# Mutating an antibody against a bacterial OmpR/PhoB-type domain

The target is a bacterial OmpR/PhoB-type domain-containing protein.

Target sequence: MNGREVKLTRKEFDLLADLLRNRGRVQRRERLLQRVWGYEYPGETRTVDVHVRRLRKKLGPPADDWIETVVGVGYRVRAGD

Starting antibody Fv, each chain numbered sequentially: VH: EVQLLESGGGLVQPGGSLRLSCAASGFTFSEKNMMWVRQAPGKGLEWVSGISFNGGITVYADSVKGRFTISRDNSKNTLYLQMNSLRAEDTAVYYCAYTSFLGGQYVGFGIWGQGTMVTVSS VL: DIQMTQSPSTLSASVGDRVTITCRASQSVGSDLAWYQQKPGKAPKLLIYKASSLQSGVPSRFSGSGSGTEFTLTISSLQPDDFATYYCQQYDDSWTFGQGTKVEIK

Folding the sequences together gives this model.
């Protein structure tokens, strides 16, 4: 599954890579916003939600099931088997 | 001391292939997303390709998609670029670089190698 | 795709001059902009990230400003070591460089 050929923006690439780096652990929306968009980004954490939606759409089944929503907290890529 | 060292450049005919290597030292290679950037003689910089820390995600510029393949071997601390179906416009110095986060903030391409020259000519 | 246009393409200046280089994006990149310095035969060196943040080890005479579509790199008092080519780079949706601005000795 390495090297999937999907057209990702920089934000989508960095977001997915960050979730994979922390796979199995829930990443808070504000932390994801900070790491991918930066400390000085004026936008709201819903920006993360929009990009996760775009990622799920671009990745498609079964890869889109990797990214789990943890309601009220954030997102994680499951640890895998 | 952080270092990136490219190798594998050379002269190759149009339609040929070449594999570039980038040896990393002085940092935890397996934690870094890596990039290739090229510069044609007398011209500006052009991003070519990127790969995530674990190799699971790859991205390519439209100009090289389908012809170039980025890969990495974290056990050897080495980044690769397989270049196939080479064209004259691929003639450039090729740099490897990594994106860094400082205090959880993206800082651009903070560390670059010295580059390796690829010449595609009849 | 976002295009990055620098001006001027070439700039002649003397030691001690204040130098200003402009970078314009074809659409907003927020503050996701970096500046690099490159000398002949050398790899680029990161100067500024996030439009205005100074990279560690970069002299304080360098500063960056702007957001959205227009950005400026300023060298407050040009030194001999500053004669080089400068590139902006947007990293909002991709990794796109400007065409470069060469700063030459007058």
């Amino acid at each position: 599954m390495n090297g999937r050929e999907v057209k990702l923006t920089r934000k989508e690439f960095d977001l997915l890579a960050d979730l994979l780096r922390n796979r199995g652990r829930v990443q808070r929306r504000e932390r994801l916003l900070q790491r991918v968009w930066g400390y000085e980004y004026p936008g709201e954490t819903r920006t993360v939600d929009v990009h996760v939606r775009r990622l799920r759409k671009k990745l498609g089944p079964p890869a889109d099931d990797w990214i789990e929503t943890v309601v009220g907290v954030g997102y994680r890529v499951r640890a895998g088997d | 001391e952080v270092q990136l060292l490219e190798s594998g450049g050379g002269l190759v005919q149009p339609g040929g292939s070449l594999r570039l290597s980038c040896a990393a030292s002085g940092f935890t290679f397996s934690e870094k997303n890596m990039m290739w950037v090229r510069q044609a003689p007398g011209k500006g910089l052009e991003w070519v390709s990127g790969i995530s820390f674990n190799g699971g995600i790859t991205v390519y510029a439209d100009s090289v998609k389908g012809r170039f393949t980025i890969s990495r071997d974290n056990s050897k601390n080495t980044l690769y670029l397989q270049m196939n179906s080479l064209r004259a416009e691929d003639t450039a110095v090729y740099y490897c670089a990594y994106t860094s986060f400082l205090g959880g903030q993206y800082v651009g391409f903070g560390i670059w190698g010295q580059g390796t020259m690829v010449t595609v000519s009849s | 795709d976002i295009q990055m246009t620098q001006s001027p393409s070439t700039l002649s200046a003397s030691v001690g001059d204040r130098v200003t280089i402009t970078c314009r994006a074809s659409q907003s990149v927020g503050s996701d902009l970096a500046w690099y310095q490159q000398k002949p035969g050398k790899a680029p060196k990161l100067l500024i990230y996030k439009a205005s943040s100074l990279q560690s080890g970069v002299p304080s005479r360098f500063s960056g400003s702007g957001s959205g579509t227009e950005f400026t790199l300023t060298i407050s008092s040009l030194q001999p070591d500053d004669f080089a080519t400068y590139y902006c780079q947007q990293y909002d949706d991709s990794w796109t460089f400007g065409q470069g601005t060469k700063v030459e000795i007058k």

All structures and effects on binding are computational estimates, untested by experiment.

## Heavy Y to W at position 106, light D to V at position 32

What happens when one side chain grows and another loses its charge?

Result: The variant comes out behind in the prediction, with no reliable placement on the target. Heavy Y106 only grazes target R10 and D14, but light D32 forms salt bridges with target R10 and K11. Valine cannot replace those, though tryptophan's bulk may also matter.

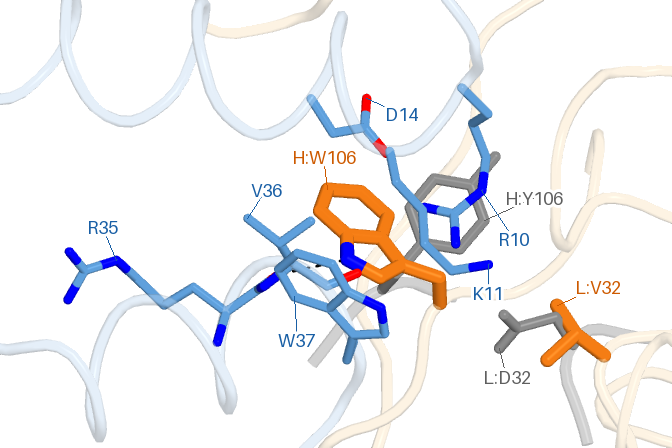
Heavy Y106W and light D32V near target R10, K11 and D14, with old side chains gray, new ones orange and target residues blue. The close-ups each come from a single predicted structure, whose polar contacts are dashed; the text follows the consensus of the predictions, so the two can differ.

## Heavy V to K at position 59, light K to M at position 50

How does adding a lysine here and removing one there fare?

Result: Predicted affinity decreases sharply, and the binding mode is uncertain. Heavy V59 rests against target L8 and F13, a greasy spot for a charge. Light K50 hydrogen-bonds to the target's W37 backbone, a role methionine cannot fill.

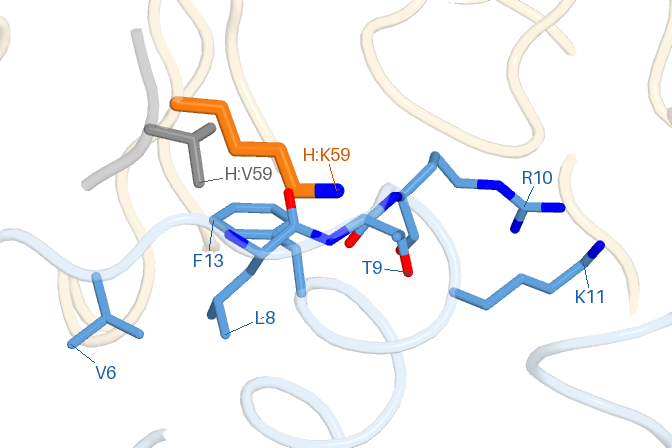
Heavy V59K laid onto the incumbent's pose, near target V6, L8 and F13.

## Heavy N to Q at position 33, G to S at position 56

Do two small enlargements matter?

Result: The variant badly underperforms in silico, without a dependable pose. In the incumbent, heavy N33 lies against target F13, and heavy G56 shares a backbone hydrogen bond with target G3. The longer amide may fit poorly, or serine may shift the loop.

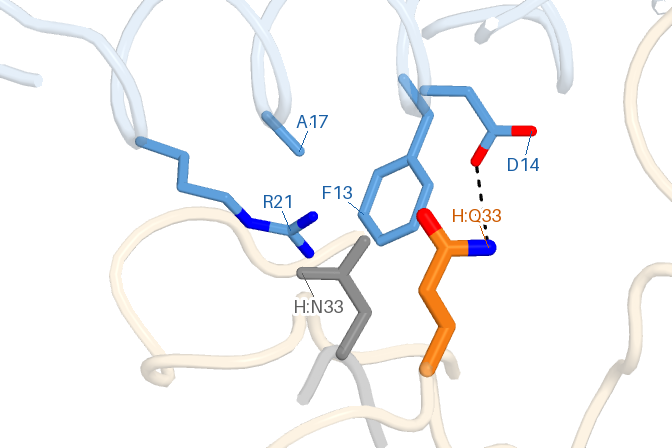
Heavy N33Q near target F13, D14, A17 and R21.

## Heavy I to T at position 57

What does a smaller, more polar side chain do here?

Result: This single mutation is predicted to be strongly deleterious, and no convincing complex emerges. Heavy I57 nestles among target F13, L16, A17 and L20. Threonine keeps the branching but offers less carbon and adds a hydroxyl, probably a poor match for this hydrophobic patch.

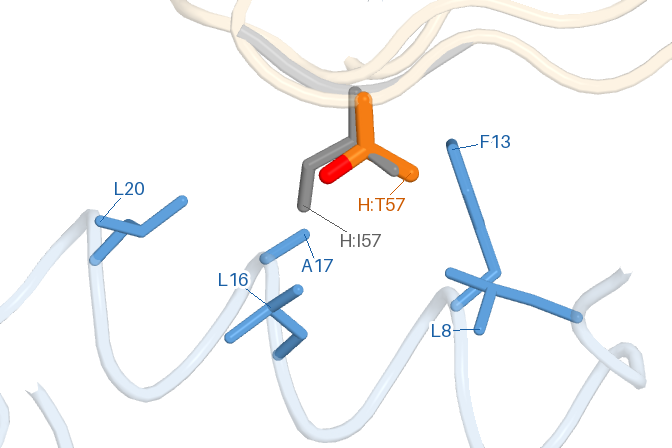
Heavy I57T laid onto the incumbent's pose, near target F13, L16, A17 and L20.

## Heavy M to A at position 35, light D to N at position 32

What follows from trimming a methionine and neutralizing an aspartate?

Result: The modelled interaction gets much weaker, and its geometry is unclear. Heavy M35 only brushes target F13, though it may support the antibody's own fold. Asparagine keeps the shape of light D32 but lacks the charge that pairs with target R10 and K11.

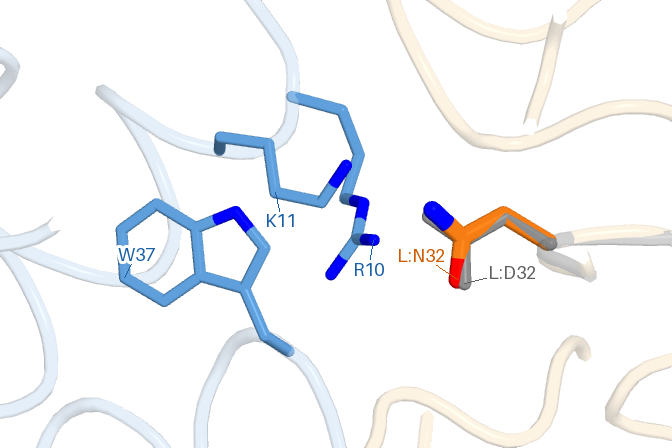
Light D32N laid onto the incumbent's pose, near target R10, K11 and W37.

## Heavy G to L at position 104, light S to R at position 94

How do larger residues fare at two lightly engaged positions?

Result: Predicted affinity decreases, with no trustworthy pose. Heavy G104 skims target Q34, R35 and Y39, and light S94 skims target R10. Leucine may restrict the loop, while arginine could repel the target's positive charge.

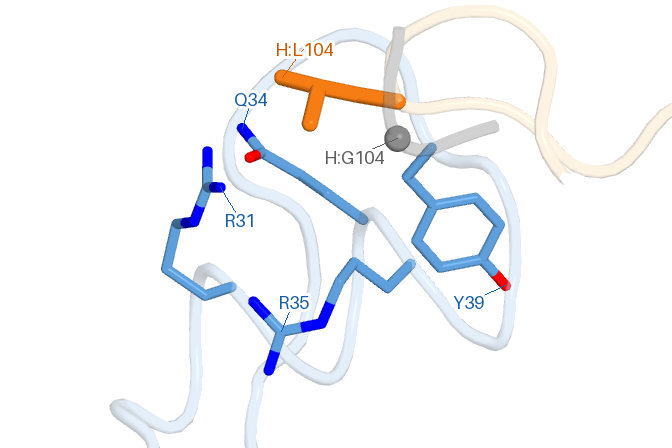
Heavy G104L near target R31, Q34, R35 and Y39.

## Heavy N to A at position 33, light Y to F at position 91

What is the effect of removing two polar groups?

Result: The pair comes out far behind in the prediction, and its placement is doubtful. Alanine offers target F13 less surface than heavy N33 does. Light Y91 bonds to target R10 through its backbone, which phenylalanine retains, so suspicion leans toward the alanine.

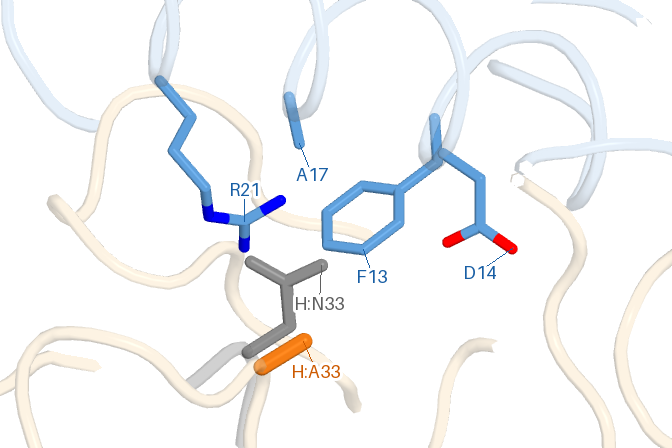
Heavy N33A laid onto the incumbent's pose, near target F13, D14, A17 and R21.

## Heavy V to A at position 59, light D to E at position 93

What if one side chain shrinks and another lengthens?

Result: The variant underperforms heavily in silico and finds no reliable orientation. Alanine probably leaves a gap where heavy V59 meets target L8 and F13. Glutamate might also disturb the fit of light D93, which touches target T9 and bonds backbone to backbone with target R10.

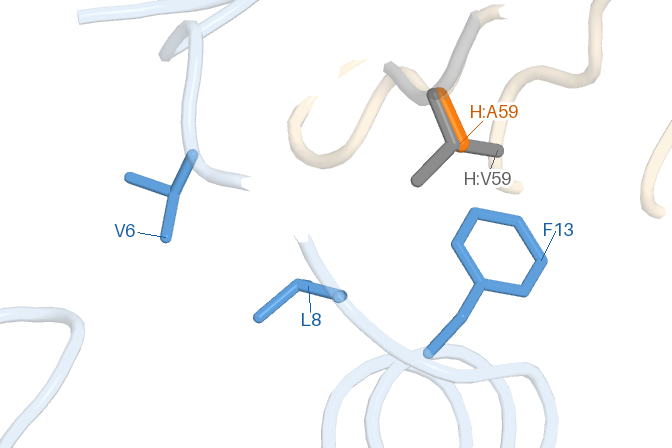
Heavy V59A laid onto the incumbent's pose, near target V6, L8 and F13.

## Heavy F to D at position 53, F to L at position 101

How does the design respond to replacing two aromatic rings?

Result: Predicted affinity decreases steeply, leaving the pose unresolved. Heavy F53 covers target A17, L20 and R21, and heavy F101 leans on target R35. Aspartate could in principle pair with the nearby arginine, but it gives up the nonpolar cover. Leucine's share of the loss is unknown.

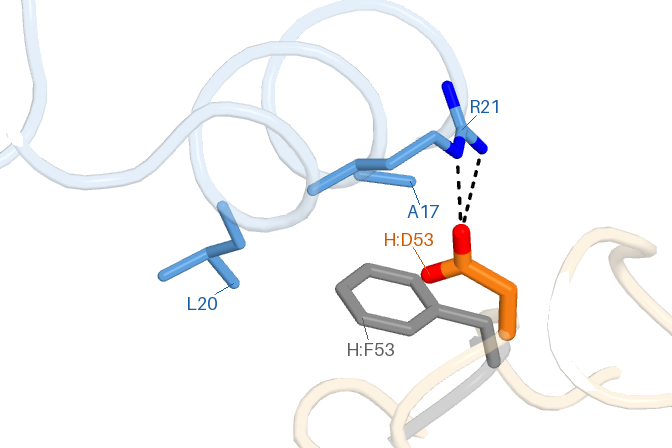
Heavy F53D near target A17, L20 and R21.

## Heavy S to H at position 52, G to S at position 55

What do these two additions to CDR-H2 do?

Result: Together they are predicted to be highly deleterious, with no credible binding mode. Heavy S52 sits against target F13, where a histidine ring may not fit. Heavy G55 makes a backbone hydrogen bond with target G3, perhaps in a conformation that suits glycine best.

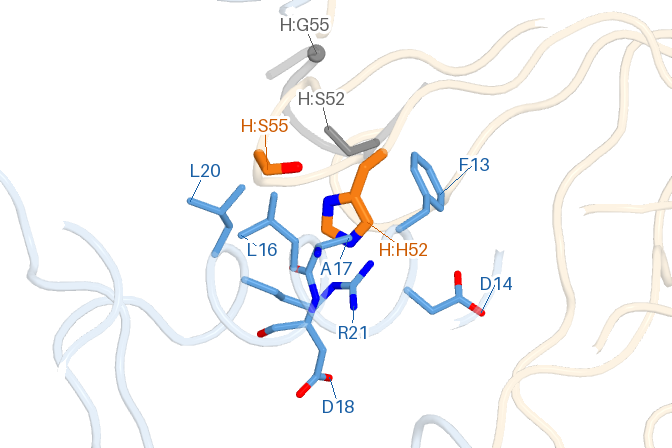
Heavy S52H and G55S laid onto the incumbent's pose, near target F13, A17 and L20.

## Heavy N to H at position 33, G to I at position 56

How do a ring and a branched side chain fare here?

Result: The modelled interaction gets weaker, and the arrangement is uncertain. Histidine changes the shape that heavy N33 presents to target F13, while isoleucine adds bulk where heavy G56 bonds to the target's G3 backbone. Their effects cannot be separated here.

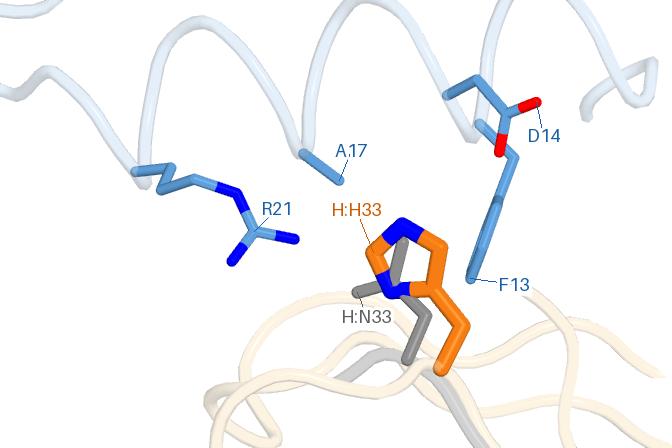
Heavy N33H near target F13, D14, A17 and R21.

## Heavy N to D at position 33, G to N at position 55

What about an acid at one site and an amide at the other?

Result: This variant comes out well behind in the prediction, without a settled pose. Aspartate puts a charge beside target F13, and asparagine may upset heavy G55's backbone bond to target G3. Glutamine, alanine, histidine and aspartate all underperform at heavy 33, suggesting a need for asparagine's particular shape and polarity, although each comes with a second mutation.

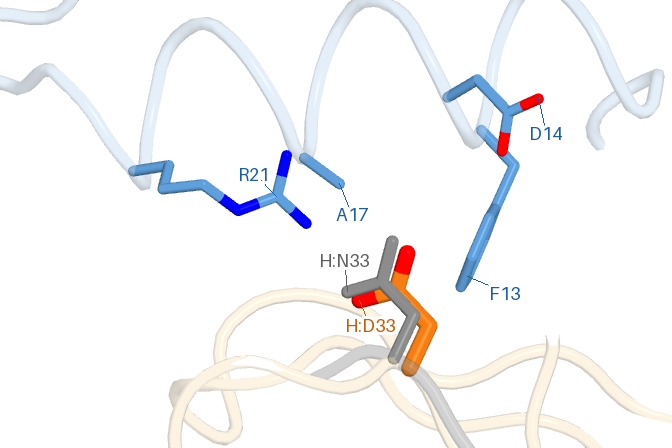
Heavy N33D near target F13, D14, A17 and R21.

## Heavy Q to P at position 105

What does proline do in CDR-H3?

Result: Predicted affinity increases, and this variant becomes the incumbent. Heavy P105 touches target G38 just as glutamine does, while heavy G55 and G56 lose their backbone bonds to target G3. These contacts do not explain the gain. Proline restricts the backbone, so it may hold the loop in a useful shape.

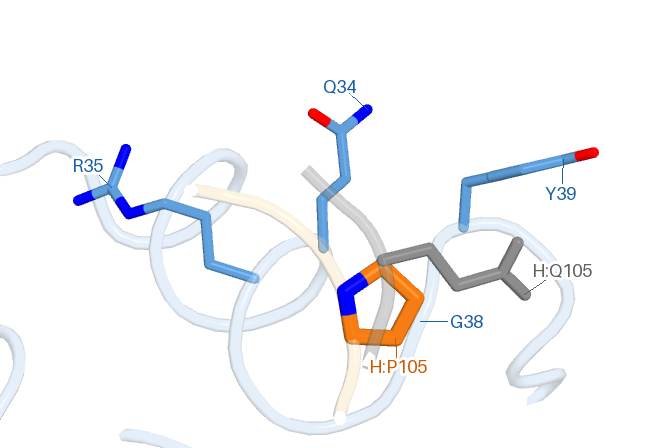
Heavy Q105P near target Q34, R35, G38 and Y39.

## Heavy S to T at position 52, G to I at position 56

What comes of two branched residues in CDR-H2?

Result: The variant outperforms the incumbent in silico, and both mutations are kept. Heavy T52 retains serine's contact with target F13 and also reaches target A17, plausibly through its extra methyl. Heavy G56 only grazes target M1 and G3, whereas I56 makes a backbone hydrogen bond with target R4.

The neighbors adjust too. Heavy T58 gains a backbone bond with target R4 and contact with target G3, and heavy I57 trades target A17 and L20 for R4. Closer backbone pairing may explain the gain, but neither mutation can take sole credit. The same isoleucine underperforms earlier alongside heavy H33, so context seems to matter.

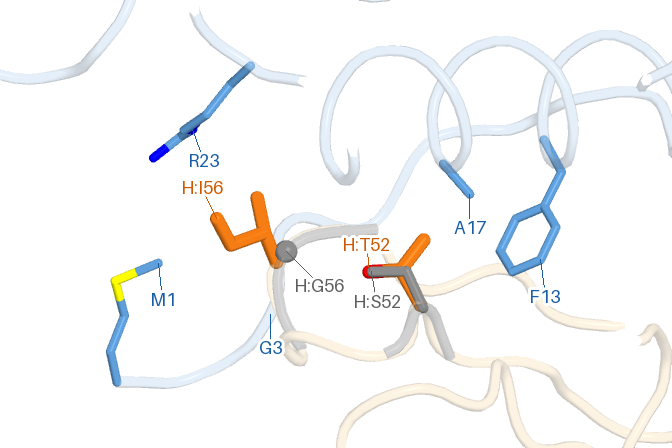
Heavy G56I and S52T near target M1, G3, F13 and A17.

## Heavy Y to Q at position 106

How does a flexible amide compare with a ring?

Result: The modelled interaction gets weaker. In the incumbent, heavy Y106 lies against target R10, while glutamine touches target G38 instead. Heavy P105 gains a backbone bond to target R10 and contacts with target D14 and R35, but light D92 loses its backbone bond to target K11. The new contacts apparently do not offset the losses.

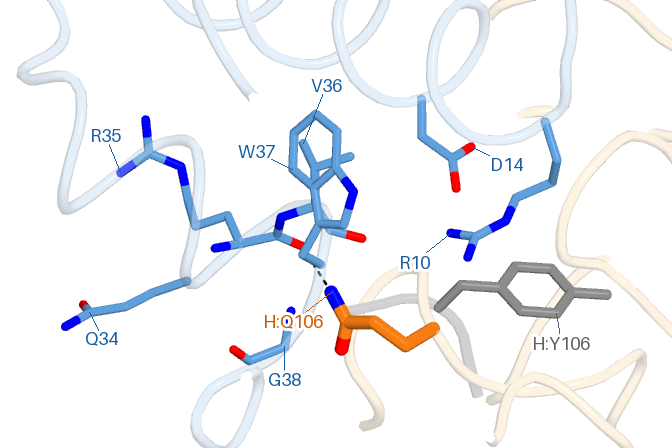
Heavy Y106Q near target R10, D14, R35 and G38.

## Heavy F to W at position 53, light D to G at position 93

What happens with a larger ring and one side chain fewer?

Result: Predicted affinity decreases greatly, and the pose becomes unreliable. Tryptophan may not fit where heavy F53 meets target A17, L20 and R21. Glycine removes the light D93 side chain beside target T9 and could loosen the backbone that bonds to target R10.

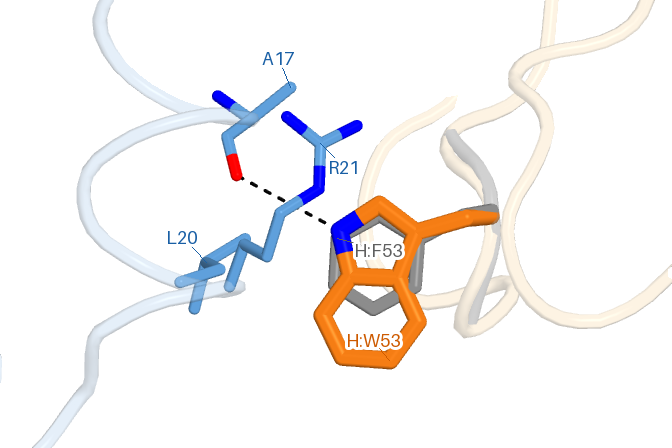
Heavy F53W near target A17, L20 and R21.

## Heavy Y to Q at position 106, light Y to F at position 91

How do these two familiar mutations behave together?

Result: The combination is predicted to be beneficial and becomes the incumbent. Heavy position 106 again leaves target R10, this time for target D14. Light F91 keeps tyrosine's backbone bond to target R10 and now also lies against that arginine. Heavy P105 gains target V36 and W37, while light D92 and D93 lose their backbone bonds to target K11 and R10, respectively.

Heavy Q106 alone underperforms against the same incumbent, so light F91 makes the difference in this setting. Its ring may take over the contact with target R10 that heavy Y106 gives up.

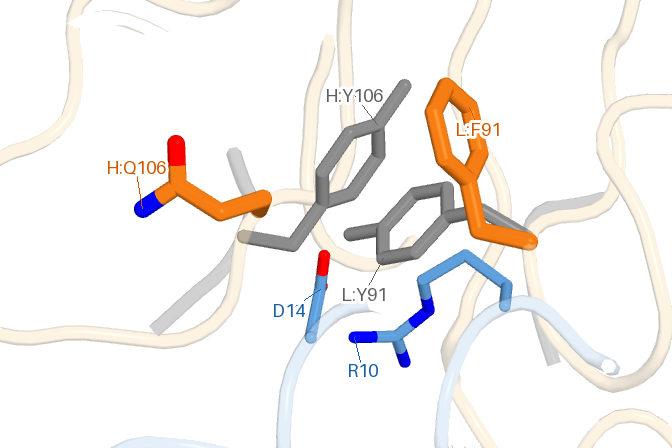
Heavy Y106Q and light Y91F near target R10 and D14.

## Light F to V at position 91, W to R at position 95

What is the effect of replacing two rings in CDR-L3?

Result: The variant comes out far behind in the prediction, with no dependable placement. Light F91 and W95 both lie against target R10, and W95 also meets target F13. Valine offers less surface, and arginine brings like charges together, so either could be responsible.

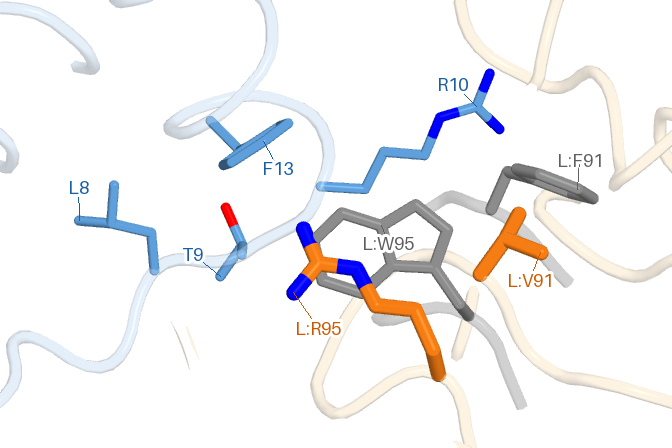
Light W95R and F91V near target L8, T9, R10 and F13.

## What this target wants from a binder

The best design carries heavy T52, I56, P105 and Q106 with light F91. It far outperforms the starting antibody in silico, and its interface is predicted with confidence.

Final sequences: VH: EVQLLESGGGLVQPGGSLRLSCAASGFTFSEKNMMWVRQAPGKGLEWVSGITFNGIITVYADSVKGRFTISRDNSKNTLYLQMNSLRAEDTAVYYCAYTSFLGGPQVGFGIWGQGTMVTVSS VL: DIQMTQSPSTLSASVGDRVTITCRASQSVGSDLAWYQQKPGKAPKLLIYKASSLQSGVPSRFSGSGSGTEFTLTISSLQPDDFATYYCQQFDDSWTFGQGTKVEIK

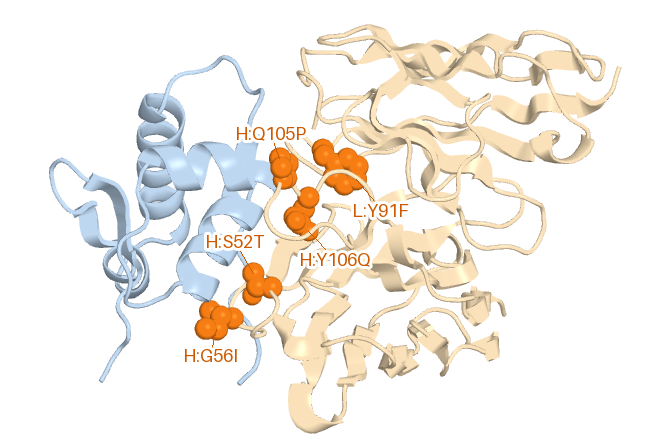
The final complex, with the target pale blue, the binder pale orange and side chains that differ from the start as orange spheres.

The predictions favor close-fitting, uncharged side chains around target F13: heavy N33, M35, T52, I57 and V59, plus light W95. Heavy F53 extends this cover over target A17, L20 and R21. The case for a hydrophobic residue is clearest at heavy 57, where threonine alone is strongly deleterious in the prediction. Beside this patch, heavy I56 and T58 pair with the target's backbone from R4 to V6.

Around target R10 and K11, the models favor acids at light 32 and 92 for salt bridges, and aromatic rings at light 91 and 95 against R10. Heavy D62 pairs with target K7, and light K50 bonds to the target's W37 backbone. Proline suits heavy 105, beside target V36 to G38, while glutamine at heavy 106 is favored only together with light F91.

The predictions argue against charges or gaps near target F13, neutralizing light D32, and adding positive charge near target R10. Most of these warnings come from paired mutations with uncertain poses, so they describe the preferred chemistry more firmly than the cost of any one substitution.